Q: What surface of the target does the binder cover?

A: The target is a YHS domain-containing (seleno)protein from Cyanophyceae. The binder, a 63-residue minibinder with two helices, covers a patch of loops and short helices, along with the target's largely hydrophobic N-terminal stretch. All structures and binding effects here come from computation, and none is an experimental finding.

Q: The target sequence is: MKVTYYAALASLMALSALTYYGSSKSHAVSGASPLTSQIANKPNPCASKNPCASKNPCAAATKQSLIYSDQAGIALKGQDVVSYFTQGRAVSGSGQYTFKWQGMNWHFSSATNRDLFAANPSQYAPQYGGYCAKAMAEGNIAPTDPKAWYIHQGKLYLNYDKGVQQTWLQNLQQNITLANPNYPKVLTVAQ

The starting binder is: DILEELIKEKENLQRQIIQTMGAMKFQAKHGKGGEDMRKSSRKLKRLLIKHLIIHIIIIIIAA

A model of the two together, with the target as the first chain:
């Protein structure tokens, strides 16, 4: 497992370097601030106000999706987010009832739930794009379990699993306070 | 065109690789080193192979 993880890190760095070298051979004087999309996905990575200036101010960053979604662009593994508020449980949506919002396709279990979401998406959309709330408090990105849901003050939070949810609940306000400034910022930083 | 589609898929694979690495970091920190870590490791290996293959194909076509 650790070998696979380190191999992934090394492969991404090596492959990005090869692409960067090929693209920048006409501009290789300074060796900084490559113009290619393969390495520099973040606009203005060298801004002096950038909190990453001491670590690697001009490093390319891969932008993650604002919404936890699959490869087909379906939000939250197709879970009906309105059902958490109206039925108090996780309910799978269907491709028959969809709404496109923030670049993703959201699925619902009924036309009624789709129309409720369409009228006020921010009322029903999960906090932190549906990424794990505990991971967000730690400055990381992690997937979520649809059954590990919690509504606090009208806001939907998802966690990695029920065990992580229990840990998150033990310090609920602190975890929310830590997570709020990290989203969406953590999605544009290399991790 | 086919080159543009391959570049988009490579970028998508890069995003998935980084997301999987972040999930494995979280799993390690929170004691999820069993089945979840094995699933993530297999996914990461598959993604790395796909990414390498697509990268090589892009280089061949661009040459």
């Amino acid at each position: 497992m650790k070998v696979t993880y380190y191999a992934a890190l090394a492969s991404l760095m090596a492959l990005s370097a090869l692409t960067y070298y090929g693209s920048s051979k006409s501009h290789a004087v300074s060796g900084a601030s490559p113009l290619t999309s393969q390495i520099a996905n973040k606009p203005n990575p060298c801004a002096s106000k950038n909190p990453c200036a001491s670590k690697n101010p001009c490093a390319a960053a891969t932008k993650q999706s604002l919404i936890y979604s699959d490869q087909a662009g379906i939000a939250l593994k197709g879970q009906d987010v309105v059902s958490y508020f109206t039925q108090g449980r996780a309910v799978s949506g269907s491709g028959q009832y969809t709404f496109k919002w923030q670049g993703m396709n959201w699925h619902f279990s009924s036309a009624t739930n789709r129309d409720l979401f369409a009228a006020n998406p921010s009322q029903y959309a999960p906090q932190y794009g549906g990424y794990c709330a505990k991971a967000m408090a730690e400055g990381n990105i992690a997937p979520t379990d649809p059954k590990a849901w919690y509504i606090h003050q009208g806001k939907l939070y998802l966690n990695y699993d029920k065990g992580v949810q229990q840990t998150w609940l033990q310090n609920l306000q602190q975890n929310i306070t830590l997570a709020n400034p990290n989203y969406p910022k953590v999605l544009t930083v290399a991790q | 065109d086919i080159l543009e589609e391959l570049i988009k898929e490579k970028e998508n694979l890069q995003r998935q690789i980084i997301q999987t690495m972040g999930a494995m970091k979280f799993q390690a920190k929170h004691g999820k080193g069993g089945e979840d870590m094995r699933k993530s490791s297999r996914k990461l290996k598959r993604l790395l192979i796909k990414h390498l293959i697509i990268h090589i194909i892009i280089i061949i076509i661009a040459a």

Each design mutates the parent, meaning the best binder so far. Do Gln14 to Glu, Gln27 to Glu and Ile49 to Lys strengthen its hold on the target?

A: No, predicted binding stays roughly where it was, and the parent is unchanged. In the first helix, Glu14 rests on target Leu12 and Glu27 hydrogen-bonds to target Tyr160, as the glutamines do. Glutamate has much the same shape and can also accept a hydrogen bond. Position 49, in the second helix, has no steady contact either way, while binder Ile17 loses touch with target Leu12.

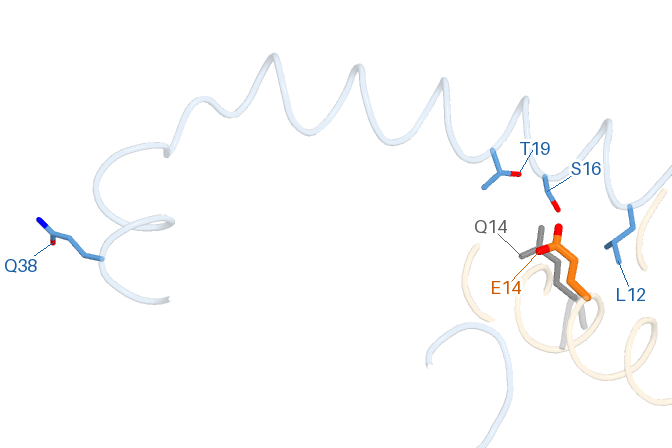
Gln14 to Glu near target Leu12, Ser16, Thr19 and Gln38, with the old side chain gray, the new one orange and the target's residues blue. Each close-up shows one of several predicted models, with close polar atoms joined by dashes; some don't hold up in repeat predictions, and the text doesn't count them.

Q: Which way does binding move with Gln14 to Glu, Gln16 to Glu and Gly22 to Ser?

A: Upward, in the prediction, and this design becomes the parent. Position 14 moves from target Leu12 to Leu15, Glu16 keeps the hydrogen bond to target Gln71, and Ser22 keeps the backbone hydrogen bond to target Asn140. Such similar contacts leave the gain unexplained. Replacing a flexible glycine may steady the first helix, but no single mutation can take the credit.

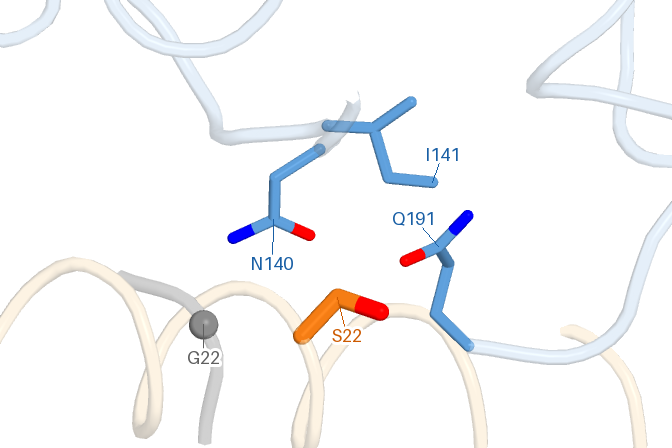
Gly22 to Ser, with target Asn140, Ile141 and Gln191.

Q: Is the design with Ile17 to Thr, Phe26 to Trp and Ser41 to Gln a better binder than the parent?

A: No, it is predicted to be far poorer, with no reliable placement on the target. In the parent, Ile17 lies against target Leu12 and Leu15, and Ser41 only grazes the target. Phe26, in the first helix, fills a pocket formed by target Cys132, Lys134, Ala135, Ala142, Tyr160 and Val164. Tryptophan may be too large there, though the other mutations could contribute.

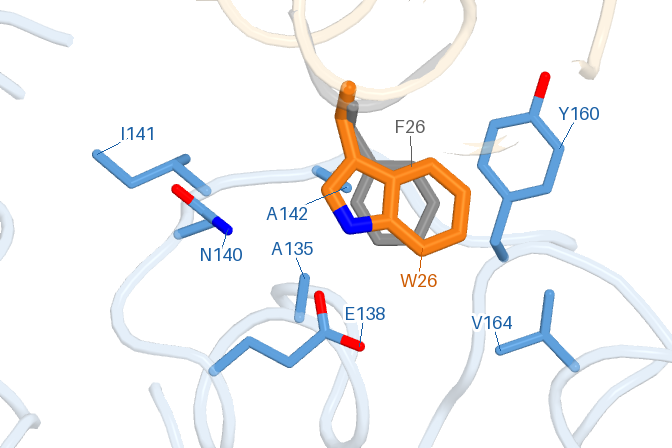
Phe26 to Trp, with target residues including Ala135, Ala142, Tyr160 and Val164.

Q: True or false: Phe26 to Tyr alone makes a weaker binder.

A: True, modelled binding becomes much weaker. The ring still touches target Ala135, Ala142 and Tyr160 but loses Cys132, Lys134 and Val164. The binder shifts, picking up contacts with target Tyr68 and Gln71 while giving up hydrogen bonds to Gln64 and Asn140. Tyrosine adds only a hydroxyl, which suggests a snug, largely nonpolar pocket with no place for it.

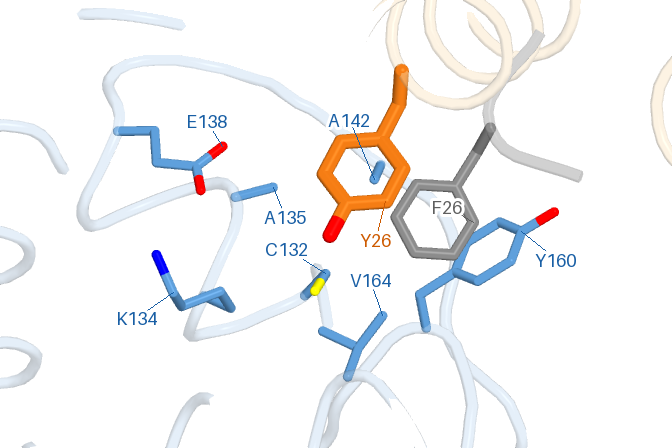
Phe26 to Tyr, with target residues including Cys132, Lys134, Ala135 and Val164.

Q: Can Gln19 to Thr, Met24 to Trp and Phe26 to Leu be regarded as beneficial?

A: No, they are predicted to be highly detrimental, and no dependable binding position emerges. All are in the first helix. The parent's Gln19 hydrogen-bonds to target Gln64 and Tyr131, which the shorter threonine may not reach, while Met24 has no steady partner. Leucine may underfill the Phe26 pocket, but these effects cannot be separated.

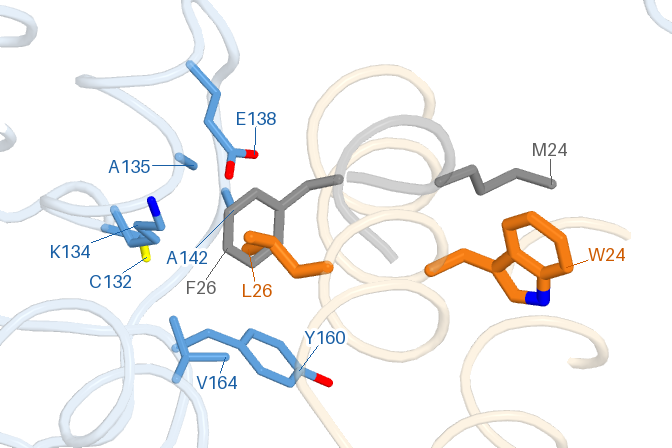
Phe26 to Leu and Met24 to Trp, with target residues including Cys132, Ala135, Tyr160 and Val164.

Q: Does Gln27 to Val tighten the binder's grip?

A: No, predicted binding gets far weaker. Valine still touches target Tyr160 but cannot hydrogen-bond to it. The binder moves, with Ser22 gaining hydrogen bonds to target Asn140 and Ile141, and Gln19 losing its bond to target Gln64. Since glutamate keeps the Tyr160 bond in an earlier design, this position probably needs a long side chain with a polar tip.

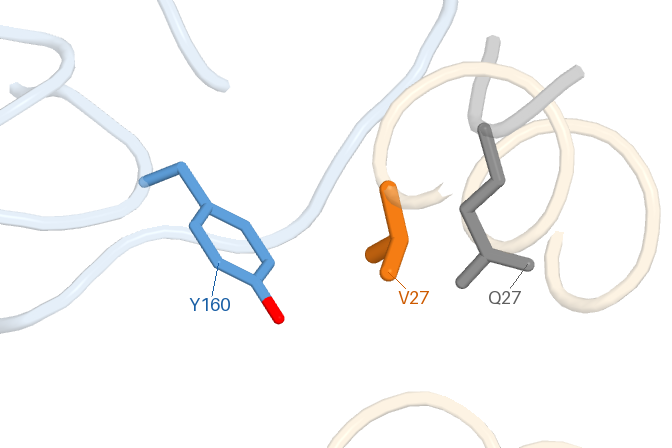
Gln27 to Val, with target Tyr160.

Q: In which direction does Asp36 to Gln move binding?

A: Downward: computed binding deteriorates. From the second helix, both side chains touch target Tyr160 and hydrogen-bond to it, so the contacts alone do not explain the loss. The binder does shift, perhaps to accommodate the longer side chain.

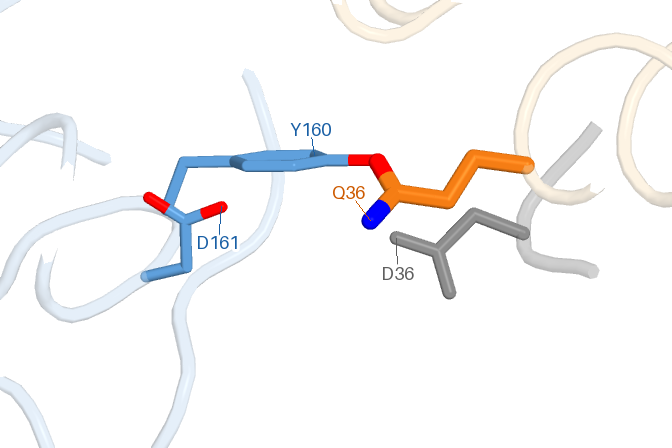
Asp36 to Gln, with target Tyr160 and Asp161.

Q: Does the design with Glu14 to Gln, Phe26 to Tyr and Gln27 to Glu outdo the parent?

A: No, it is expected to bind far more poorly, and its position on the target is uncertain. The parent uses these residues to contact target Leu15, the pocket and Tyr160, respectively. Tyr26 is the likeliest cause, since it is very damaging alone, whereas Gln14 and Glu27 each appear in designs that dock.

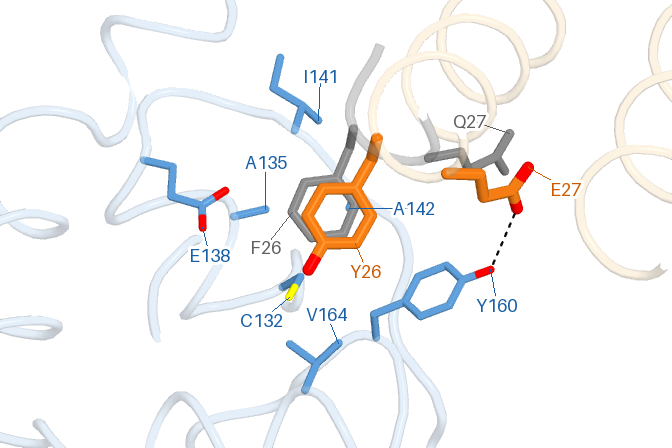
Phe26 to Tyr and Gln27 to Glu, with target residues including Cys132, Ala135, Tyr160 and Val164.

Q: True or false: Ala23 to Ser, Arg38 to Lys and His51 to Phe weaken the binder.

A: True, and by a large predicted margin. Ala23 only brushes target Ile141 and Pro143, whereas Ser23 makes a backbone-to-backbone hydrogen bond with Ile141. Position 38 has no steady contact either way, and Phe51 loses the histidine's contact with target Leu15. The binder shifts, breaking the bonds from its Ser22 to target Asn140 and its Gln27 to target Tyr160. New bonds to Ile141 apparently do not compensate.

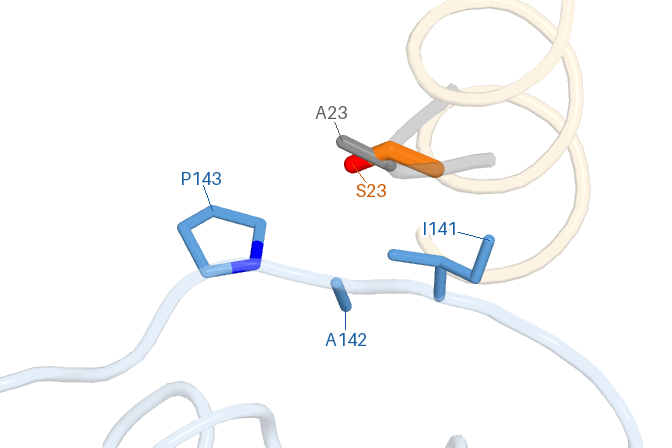
Ala23 to Ser, with target Ile141, Ala142 and Pro143.

Q: Do Ile17 to Phe, Gln27 to Glu and Met37 to Gln benefit engagement of the target?

A: No, the predicted harm is large. Phe17 meets target Met13 instead of Leu12 and Leu15, Gln37 loses the methionine's contact with target Met1, and Glu27 keeps the bond to target Tyr160. The shifted binder finds new contacts at target Tyr6, Leu9 and Tyr20. Disturbed hydrophobic packing along that stretch may be responsible, though no mutation is isolated.

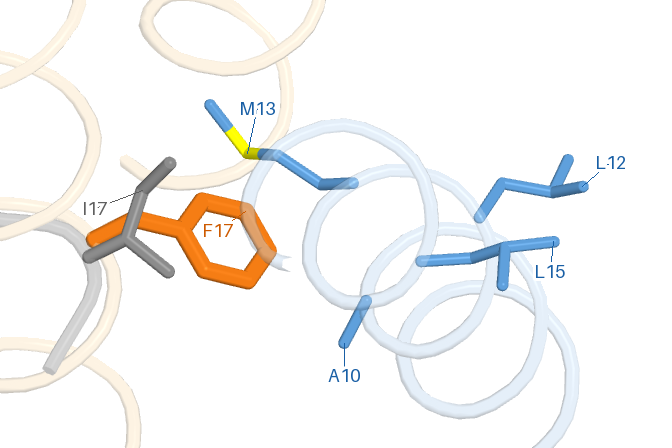
Ile17 to Phe, with target Ala10, Leu12, Met13 and Leu15.

Q: Do Met37 to Arg, Ser41 to Asp and Lys45 to Phe strengthen the hold?

A: No, modelled binding gets much weaker. Along the parent's second helix, Met37 touches target Met1, Lys45 touches target Thr4, and Ser41 grazes both. None of the replacements keeps a steady contact, and the binder shifts. The new charges may suit the methionine's greasy side chain poorly, but the blame could be shared.

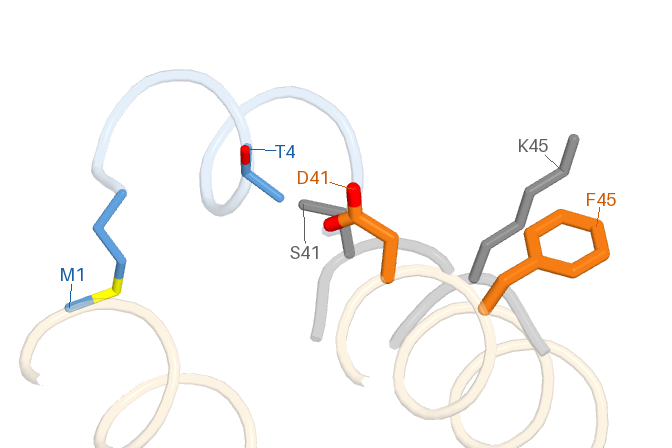
Lys45 to Phe and Ser41 to Asp, with target Met1 and Thr4.

Q: Where does binding go with Lys29 to Phe, Ser41 to Glu and His51 to Thr?

A: Sharply downward in the prediction, which finds no convincing way to dock the binder. The parent's Lys29, in the first helix, forms a salt bridge with target Glu138 that phenylalanine cannot make. That is a plausible cause, but the slight contacts of Ser41 and the packing of His51 against target Leu15 are also at stake.

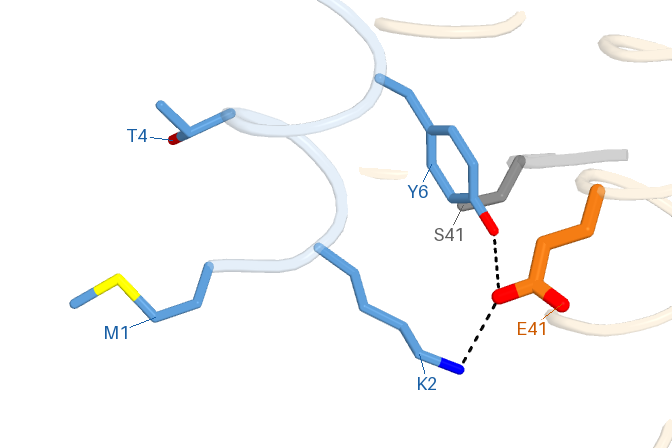
Ser41 to Glu, with target Met1, Lys2, Thr4 and Tyr6.

Q: Is the Leu48 to Ser version a better binder than the parent?

A: No, they are predicted to be on par, so the parent stays. Leu48, in the second helix, lies against target Ala8 and Leu12, while the small, polar serine only skims Ala8. This hydrophobic contact seems to contribute little.

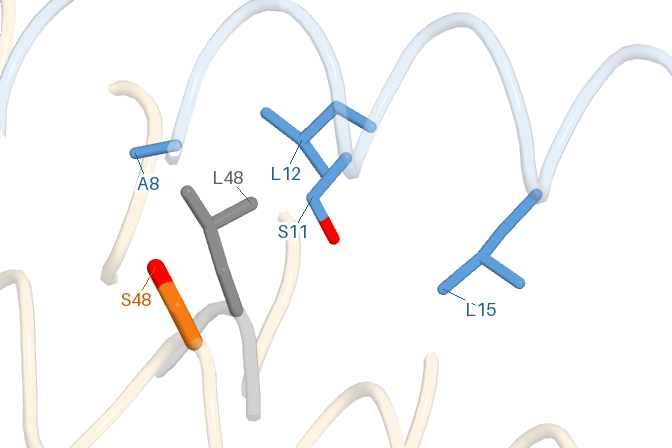
Leu48 to Ser, with target Ala8, Ser11, Leu12 and Leu15.

Q: True or false: Gln19 to Phe makes a weaker binder.

A: False, it is predicted to bind more strongly, and it becomes the parent. The first helix gives up the glutamine's hydrogen bonds to target Gln64 and Tyr131. As the binder shifts, the ring settles among target Tyr68, Tyr131, Ile141, Ala142 and Pro143. Covering these aromatic and nonpolar side chains is probably worth more than the lost bonds, for which water can compete.

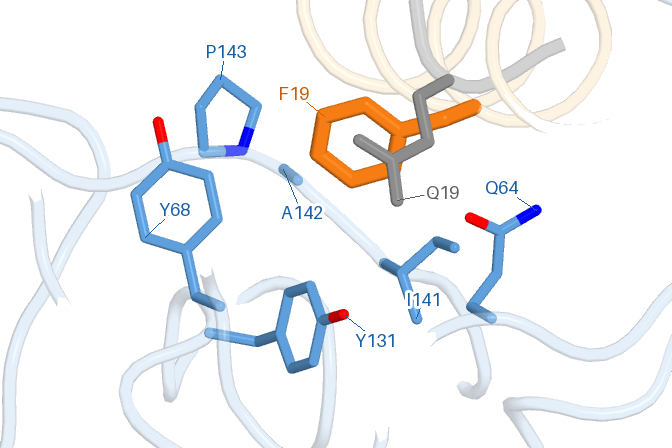
Gln19 to Phe, with target Gln64, Tyr68, Tyr131, Ile141, Ala142 and Pro143.

Q: Can Phe19 to Trp be considered beneficial?

A: No, it is predicted to be detrimental. Tryptophan touches the same target residues, but the binder moves. Its Asp36 is no longer close to the like charge of target Asp161, which should if anything help. The contacts give no clear reason for the loss, though the larger ring may fit less comfortably.

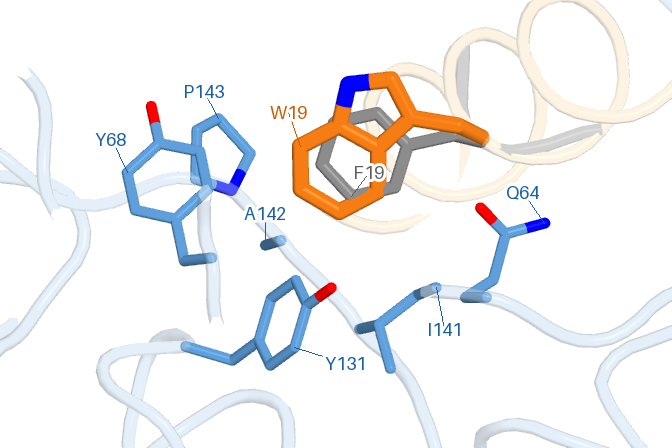
Phe19 to Trp, with the old binder laid onto the new pose, near target residues including Tyr68, Tyr131, Ile141 and Pro143.

Q: Does Leu44 to Met strengthen the interaction?

A: No, computed binding is about the same, and the mutation is not kept. This second-helix position trades target Tyr21 for Thr4 as the binder shifts, and binder Ser22 comes to rest on target Ile141. Both side chains are hydrophobic and similar in size, and the position seems to need no particular partner.

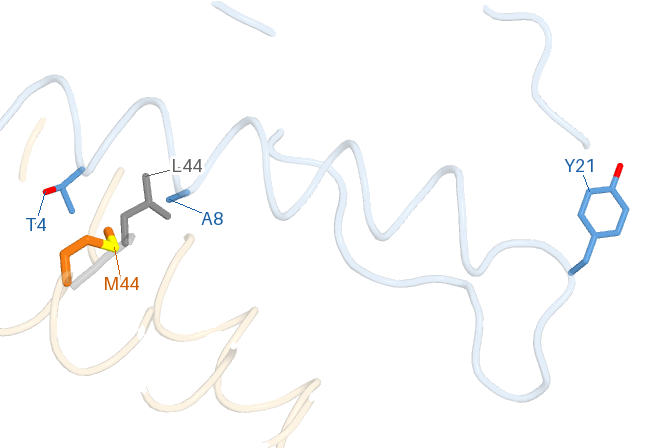
Leu44 to Met, with target Thr4, Ala8 and Tyr21.

Q: Which way does Asp36 to Trp take binding?

A: Steeply downward, as modelled. Tryptophan still touches target Tyr160 and removes the like-charge pairing with target Asp161, but it loses the hydrogen bond to Tyr160. Since glutamine keeps that bond and also does worse, the position appears to favor a short hydrogen-bond acceptor.

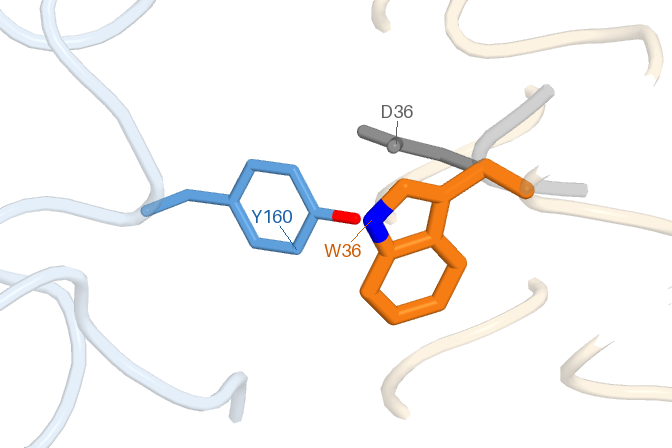
Asp36 to Trp, with target Tyr160.

Q: Is the Arg15 to Tyr version better than the parent?

A: No, it is a poorer binder in the prediction. Tyr15, in the first helix, keeps the contact with target Lys63 and the backbone hydrogen bond to target Gln64. The binder shifts, however, and both this position and binder Ile18 lose target Thr62. Arginine's flexible chain may follow this loop better than a rigid ring does.

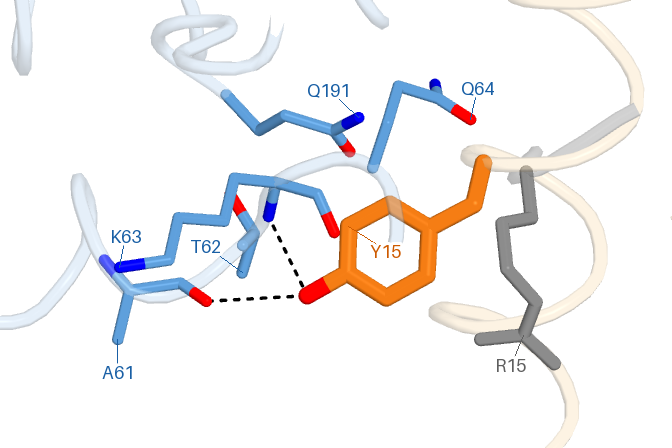
Arg15 to Tyr, with target Ala61, Thr62, Lys63, Gln64 and Gln191.

Q: Which design is best overall?

A: The one carrying Gln14 to Glu, Gln16 to Glu, Gly22 to Ser and Gln19 to Phe. It is predicted to bind far better than the starting binder, with a confidently modelled interface.

Its sequence is: DILEELIKEKENLEREIIFTMSAMKFQAKHGKGGEDMRKSSRKLKRLLIKHLIIHIIIIIIAA

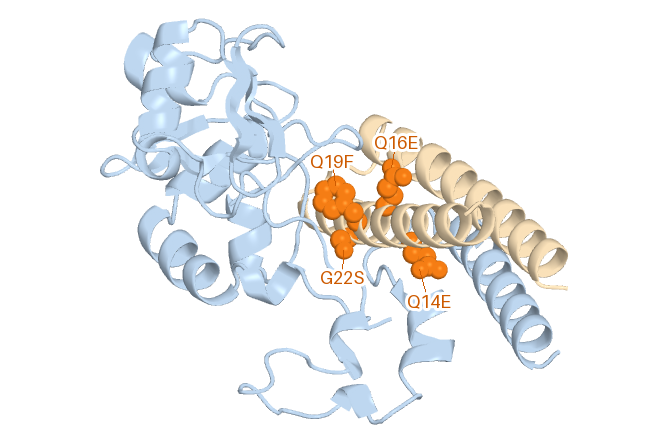
The final complex, with the target pale blue, the binder pale orange and the side chains that differ from the start as orange spheres.

Q: What does this target want from a binder?

A: The predictions favor two phenylalanines on the first helix: Phe19 among target Tyr68, Tyr131, Ile141 and Pro143, and Phe26 in the pocket by target Ala135, Tyr160 and Val164. Around them, they favor hydrogen bonds to target Tyr160 from a long polar side chain at binder position 27 and a short aspartate at 36, plus a flexible arginine at 15 beside target Thr62.

The best design also pairs Lys29 and His30 with target Glu138, Lys32 with target Asp161, Glu16 with target Gln71 and Ser22 with target Asn140, although none of these is tested alone. Binder positions 44 and 48 look more forgiving, but several combinations that disturb contacts with the target's N-terminal stretch fare badly.

The predictions argue against enlarging either phenylalanine, adding a hydroxyl at 26, lengthening the side chain at 36, or trading the hydrogen bonds to target Tyr160 for hydrophobic contact.